# Reading a Designed Interface on an SRPBCC Family Protein

The target is an SRPBCC family protein from Pseudomonadota. The binder is a 78-residue miniprotein.

Target sequence: MTKPAIFVTIVNHLAADIAAEPDAVWADIIDTFAEARQWQADGYVIERIDEPAAVLSGYRMQLEQDGDAADRRIVHITERDDTERRLSLFVEFLSVPNDVLVYATYHAREAPGGVHYTIDCHTRMGIEPPAEGSRTAVATAIDGLKSHFEAHLTGYLERVKARLEPA

Starting binder: MREIELDDGYVAFVIKRTSGNTGLLIFLFPPKNSPDKLSFPPVFYVPVSKDDIDNEEVIRKAVEKAKRRFKRARRRRR

Folding the sequences together gives this model.
Amino acid sequence: MTKPAIFVTIVNHLAADIAAEPDAVWADIIDTFAEARQWQADGYVIERIDEPAAVLSGYRMQLEQDGDAADRRIVHITERDDTERRLSLFVEFLSVPNDVLVYATYHAREAPGGVHYTIDCHTRMGIEPPAEGSRTAVATAIDGLKSHFEAHLTGYLERVKARLEPA
Amino acid sequence: MREIELDDGYVAFVIKRTSGNTGLLIFLFPPKNSPDKLSFPPVFYVPVSKDDIDNEEVIRKAVEKAKRRFKRARRRRR
């Protein structure tokens, strides 16, 4: 009855042109994903991880409600290049260990008029092997989830523009 | 695996898990213009029994609980 899990990876590539100084966009990326200040403003409790074996640094994040923790993650900074203005993360979701993993890279490239900001995000997750006759429905649902991730990241990029571009 | 739209424009993507611990993996997506739309959606896992995993009422209750937990945590930080 129980089947082994298989893994799928949902890949999102997004870009936005932001009319702001490269260092302002970079500071915003660092504030959000490395220093986790934006996560704290969004309701997450952040605990820094100072592990010598970590590549750079990391943090644990979670939503807390009445002593219960939800949406628990460990975020590892796997690349920080201040010259190229590129930051990469590896994220473990502790409620589903080894079932959901995220790799993301945020890159603020200098461009005429400001910054070409790109996000590359890979979300790996376990699913049950499709039952016979359900492969198409599962594939359609995965495409739907990819579209929801894309809309979500687009909304994030719109907020970055609103935050950093002149009115 | 399925999409569930909620009354206030939140969408939940629900993935059933029966290998290992039986439960529902939930990705929660706030409405398009919501201030709750973060850089990555919150992720929840709700244990349910094998007898309940296909029960529509159980699934909706789990999704509503996940949304309530998220929105309550957001209010606490404001």

Every structure and every binding effect described here is computed from models, not measured in a laboratory, so each one is a prediction.

## The sheet face: strands 2 and 3

The first round makes two edits together, F13E/S19N, and predicted binding stays about level, so the template is unchanged. F13, on binder strand 2, rests against the target's G144, L145 and H148. E13 keeps L145 and H148 and adds a hydrogen bond to H148. In the loop after the strand, S19 has only loose contact with the target, and N19 has none that is steady. The new hydrogen bond may offset the lost apolar surface at 13, though the paired edits can't be separated.

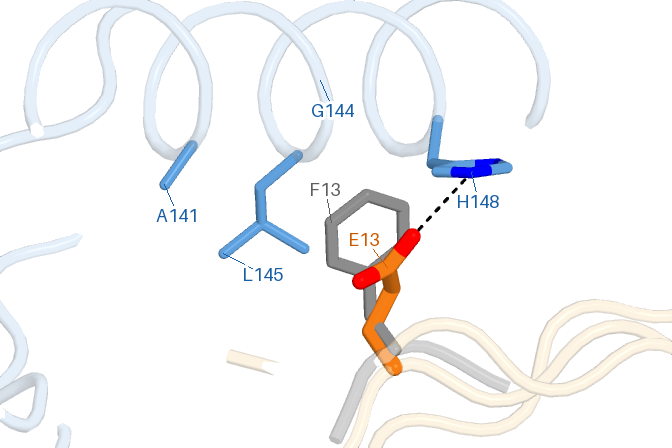
F13E beside the target's A141, G144, L145 and H148, with the old side chain in gray, the new one in orange and the target's residues in blue. These views use one predicted model apiece and draw its polar contacts as dashes; a bond that most other predictions lack is treated as absent in the text.

The next round takes F27K, on strand 3. It underperforms the template by a wide margin in silico and is dropped. F27 sits among the target's V100, M125, L145 and F149. K27 leaves all of these except F149, which it meets only lightly along with H148 and H152, and the whole modelled pose shifts. The likely reason is charge: lysine brings a positive group to an apolar patch that offers it no partner.

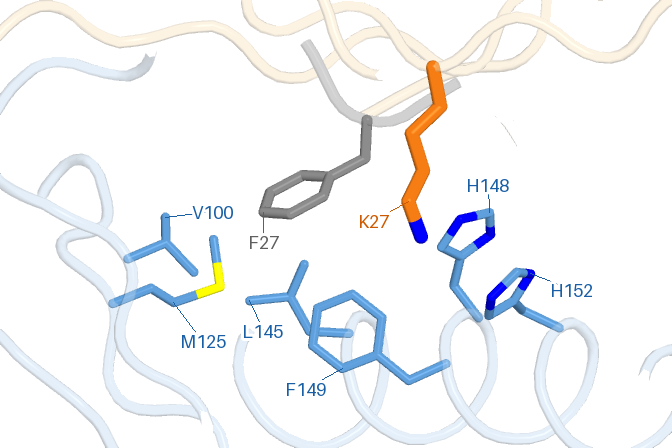
F27K with the target's V100, M125, L145, H148, F149 and H152.

## The central loop, the helix and strand 4

F40L/R69H changes one loop residue and one helix residue. Predicted binding is essentially the same, and the template stands. F40 touches the target's F93, V102 and F149; L40 turns to W39, Y44 and R73, and its backbone hydrogen-bonds to H152. On the helix, R69 touches Q65 and its side chain hydrogen-bonds to the backbone of A69, while H69 lies against Q65, D68 and A70. Leucine is still apolar, which may help position 40 tolerate the loss of its ring.

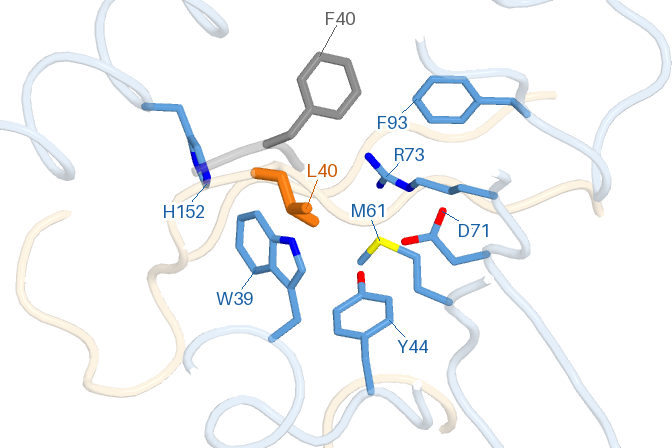
F40L with the target's W39, Y44, M61, D71, R73, F93 and H152.

F27K/Y45A returns to position 27 and adds an edit on strand 4. The pair is predicted to impair binding severely, so neither edit is kept. In the template, F27 has the apolar neighbours already described, and Y45 lies against the target's S95 and V96. In the variant, neither K27 nor A45 can be placed with confidence. F27K alone also brings a large loss, so the charge at 27 may account for much of this one; what alanine contributes can't be read.

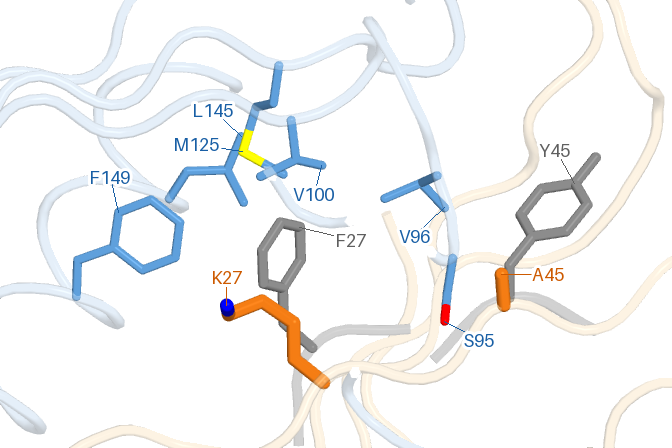
F27K and Y45A with the target's S95, V96, V100, M125, L145 and F149.

Y45F alters position 45 alone, removing just the hydroxyl group. It outperforms the template in silico, and F45 is carried forward. Where Y45 touches S95 and V96, F45 touches V96 and P97. Nearby, the binder's R17 gives up a salt bridge with D99 for contact with P97, N21 also reaches P97, and L25 and F27 both lose V100. A purely apolar ring probably suits valine and proline better than one carrying a polar group.

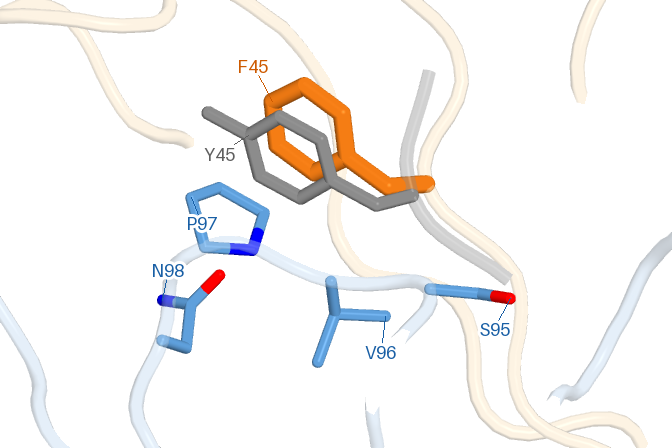
Y45F with the target's S95, V96, P97 and N98.

## Strand 3, the helix and the N-terminus

F29L shortens a strand 3 side chain and removes its ring. Predicted binding is far weaker, and the template keeps F29. That phenylalanine touches four target residues, L145, H148, F149 and H152, whereas L29 keeps only H148. The binder's E3 also loses its hydrogen bond to H148. Leucine is apolar too, so the missing size and aromatic ring are the likelier cause.

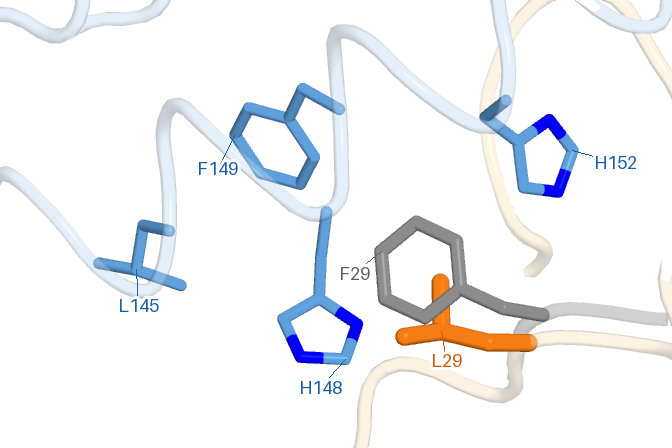
F29L with the target's L145, H148, F149 and H152.

A73Q/R77V edits two helix positions. The modelled interaction gets weaker, and both edits are set aside. A73 touches the target's L63; Q73 keeps that contact, and its side chain adds hydrogen bonds to the backbone of G43 and E64. R77 has no steady contact in this template, while V77 rests on G43. On paper both positions gain, so the contacts don't explain the loss, and the pairing hides which edit is responsible.

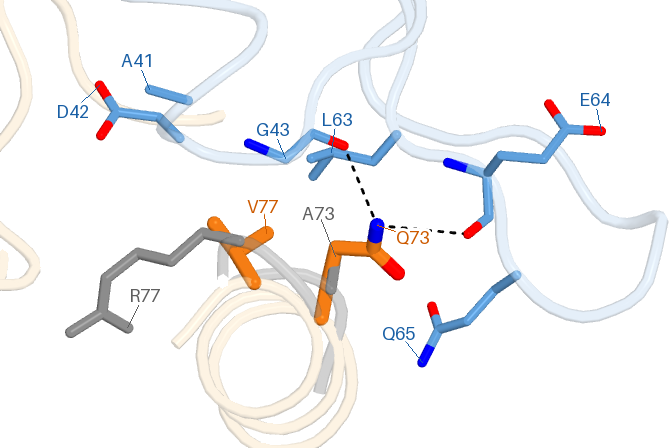
A73Q and R77V with the target's A41, D42, G43, L63, E64 and Q65.

M1W puts a much larger side chain at the start of the chain. Its predicted binding matches the template's, which stays in place. M1 touches the target's I127, A141 and I142; W1 keeps only A141. Farther away, R17's side chain gains a hydrogen bond to the backbone of P97, and P41 loses a backbone hydrogen bond to R73. Both residues at position 1 are largely apolar, which may be why the swap matters so little.

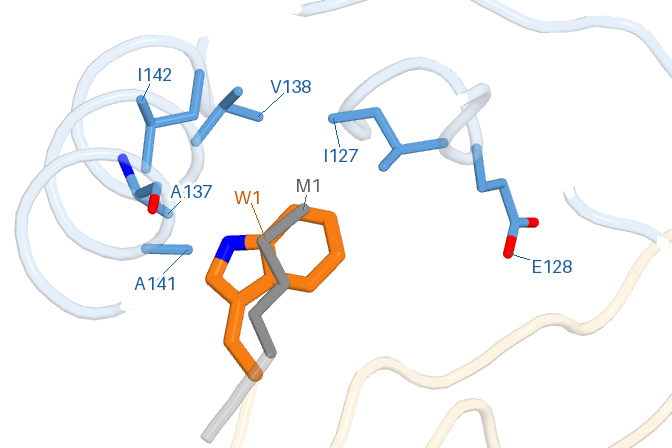
M1W with the target's I127, E128, A137, V138, A141 and I142.

F29V returns to position 29 with a side chain smaller still than leucine. It falls far short of the template in silico and is discarded. Of the four target residues F29 touches, V29 meets only H152, and that lightly. E3 again loses its hydrogen bond to H148, while a new salt bridge between the binder's R76 and the target's D66 does not make up the difference. As with leucine, the side chain is probably too small to replace the phenylalanine.

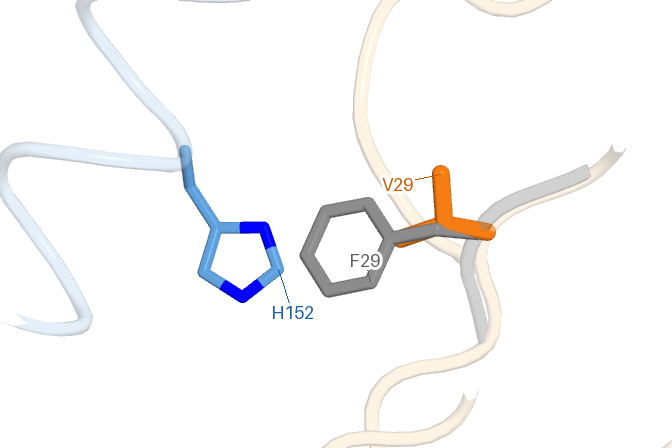
F29V near the target's H152, with the old binder laid onto the new pose.

## The loop between strands 3 and 4

K37V/S39P changes two nearby loop positions. The pair is predicted to improve binding, and both edits join the template. K37 touches and hydrogen-bonds to the target's H152. V37 keeps contact with H152, adds G155, Y156 and R159, and makes a backbone hydrogen bond to R159. S39 touches F33 and Y156; P39 keeps both and adds T32 and the target's W39. Apolar side chains probably suit this aromatic-rich surface better than lysine and serine, but the two edits share the credit.

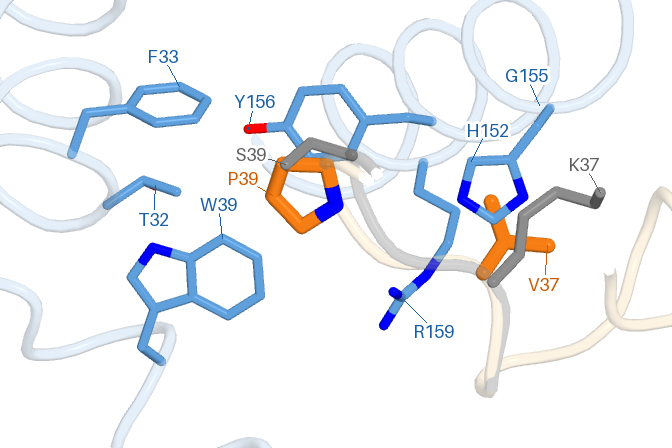
K37V and S39P with the target's T32, F33, W39, H152, G155, Y156 and R159.

## Strands 2 and 3, side by side

K16Y/F29K joins a strand 2 edit to another at position 29. Predicted binding drops steeply, and the template is retained. K16 makes only slight contact with the target's E128, while F29 has its usual four neighbours. Neither Y16 nor K29 is placed with confidence. Lysine's charge is a poor match for the largely apolar and aromatic surroundings of position 29, though the share belonging to K16Y is unknown.

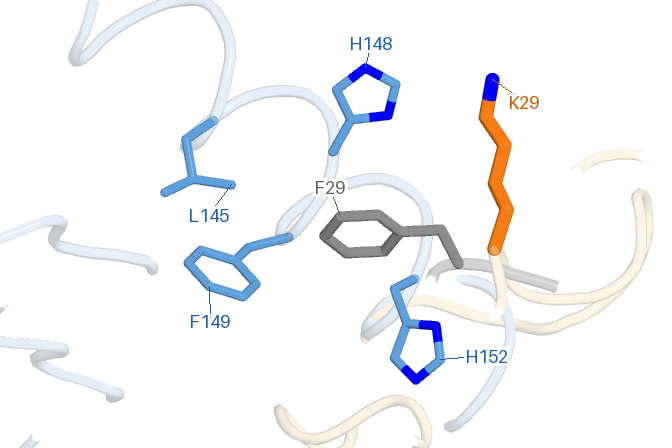
F29K, laid onto the earlier design's pose, with the target's L145, H148, F149 and H152.

L25V trims a strand 3 side chain slightly. The computed binding barely differs, so leucine stays in the template. L25 touches the target's V96 and V100, and V25 keeps only V96. R17 also loses its contact with G126. Since valine is a slightly smaller apolar residue, the chemistry here hardly changes.

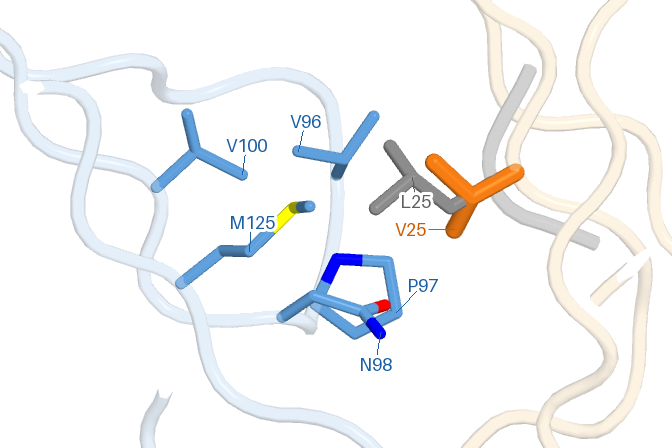
L25V with the target's V96, P97, N98, V100 and M125.

F27Y keeps the ring at position 27 and adds a hydroxyl group. The variant underperforms the template, though not as badly as the lysine edit, and F27 remains. In this template F27 touches M125, L145 and F149; Y27 loses L145, and L25 loses V100. The added polar group is probably unwelcome beside these apolar side chains.

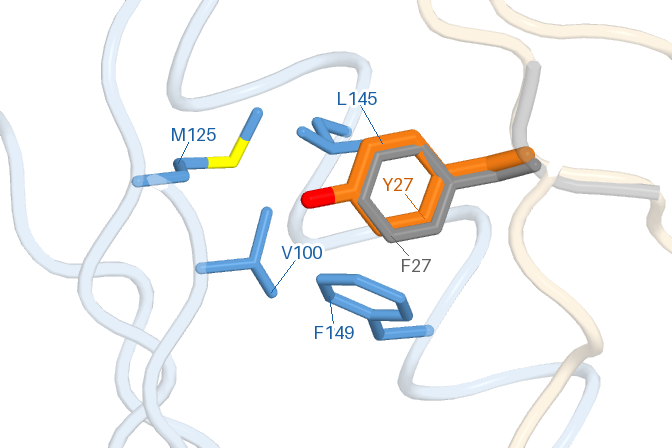
F27Y with the target's V100, M125, L145 and F149.

## The loop after strand 3, and strand 2

K32R exchanges one positively charged loop residue for another. Predicted binding holds steady, and K32 stays. K32 only brushes the target's G155, while R32 touches T154 and forms a salt bridge with E158. Even so, the new salt bridge brings no predicted gain; the unchanged charge may be part of the reason.

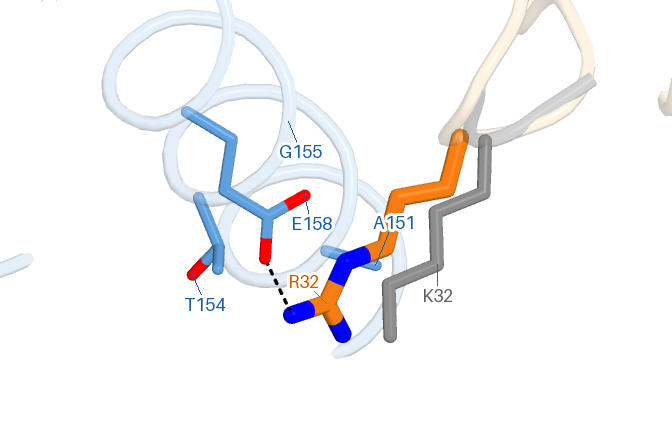
K32R with the target's A151, T154, G155 and E158.

F13M revisits position 13 with a flexible apolar side chain. It performs on a par with the template, which keeps F13. M13 holds on to L145 and H148 but loses G144, and small contacts made by V11, F29 and L38 disappear as well. Methionine is apolar and fairly large, so it probably replaces enough of the phenylalanine.

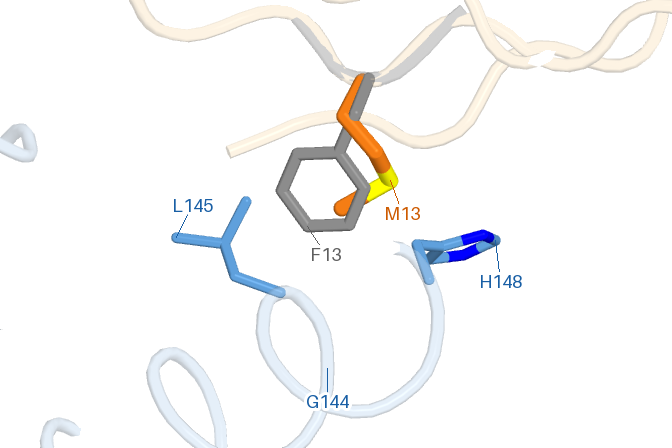
F13M with the target's G144, L145 and H148.

R17N replaces a long, charged strand 2 side chain with a short, neutral one. Predicted binding is stronger, and N17 enters the template. R17 has a salt bridge with the target's D99, and its side chain hydrogen-bonds to the backbone of G126. N17 gives up both and hydrogen-bonds to N98. Nearby, S19 gains hydrogen bonds to E128 through both backbone and side chain, and I15 moves from M125 to I127. A small polar residue may simply suit N98, though the contacts alone would not have made this result obvious.

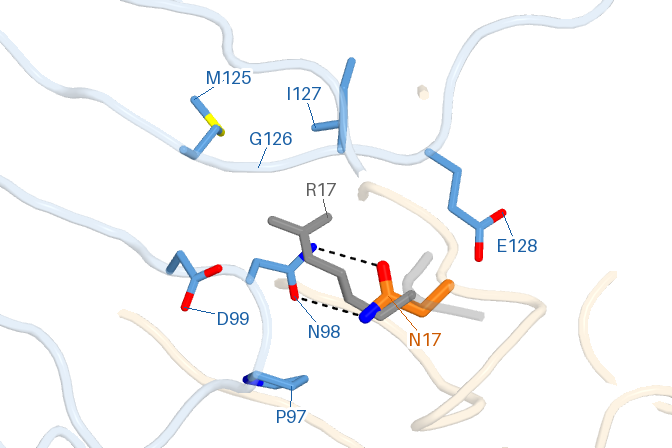
R17N with the target's P97, N98, D99, M125, G126, I127 and E128.

## The whole complex

The best design carries four edits, Y45F, K37V, S39P and R17N, and its predicted binding is far stronger than the starting binder's.

Final binder: MREIELDDGYVAFVIKNTSGNTGLLIFLFPPKNSPDVLPFPPVFFVPVSKDDIDNEEVIRKAVEKAKRRFKRARRRRR

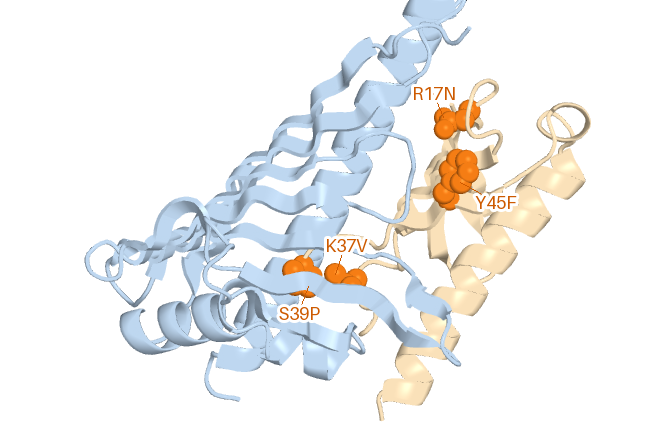
The whole final complex, with the target in pale blue, the binder in pale orange and the side chains that differ from the start as orange spheres.

## What this target wants from a binder

The predictions favor an aromatic, apolar core on strand 3. Position 27, beside M125, L145 and F149, wants phenylalanine: tyrosine weakens the prediction and lysine ruins it. Position 29, beside L145, H148, F149 and H152, also wants phenylalanine. Leucine and valine each cost a great deal there, and lysine fails in company with K16Y.

Around that core, position 45 favors phenylalanine over tyrosine next to V96 and P97. Valine at 37 and proline at 39 are favored as a pair against the surface that includes F33, the target's W39 and Y156. At 17, asparagine near N98 is predicted to serve better than arginine.

Other positions are more forgiving. Methionine at 13, tryptophan at 1, valine at 25 and arginine at 32 each leave the prediction about level, as do the pairs F13E/S19N and F40L/R69H. On the helix, A73 and R77 are best left alone together, since changing both weakens the prediction for reasons the contacts don't show.

What to avoid, then, is charge at 27, and probably at 29, along with small side chains at 29. It is also unwise to judge an edit by counting its new bonds: K32R gains a salt bridge without benefit, while R17N loses one and is still predicted to bind better.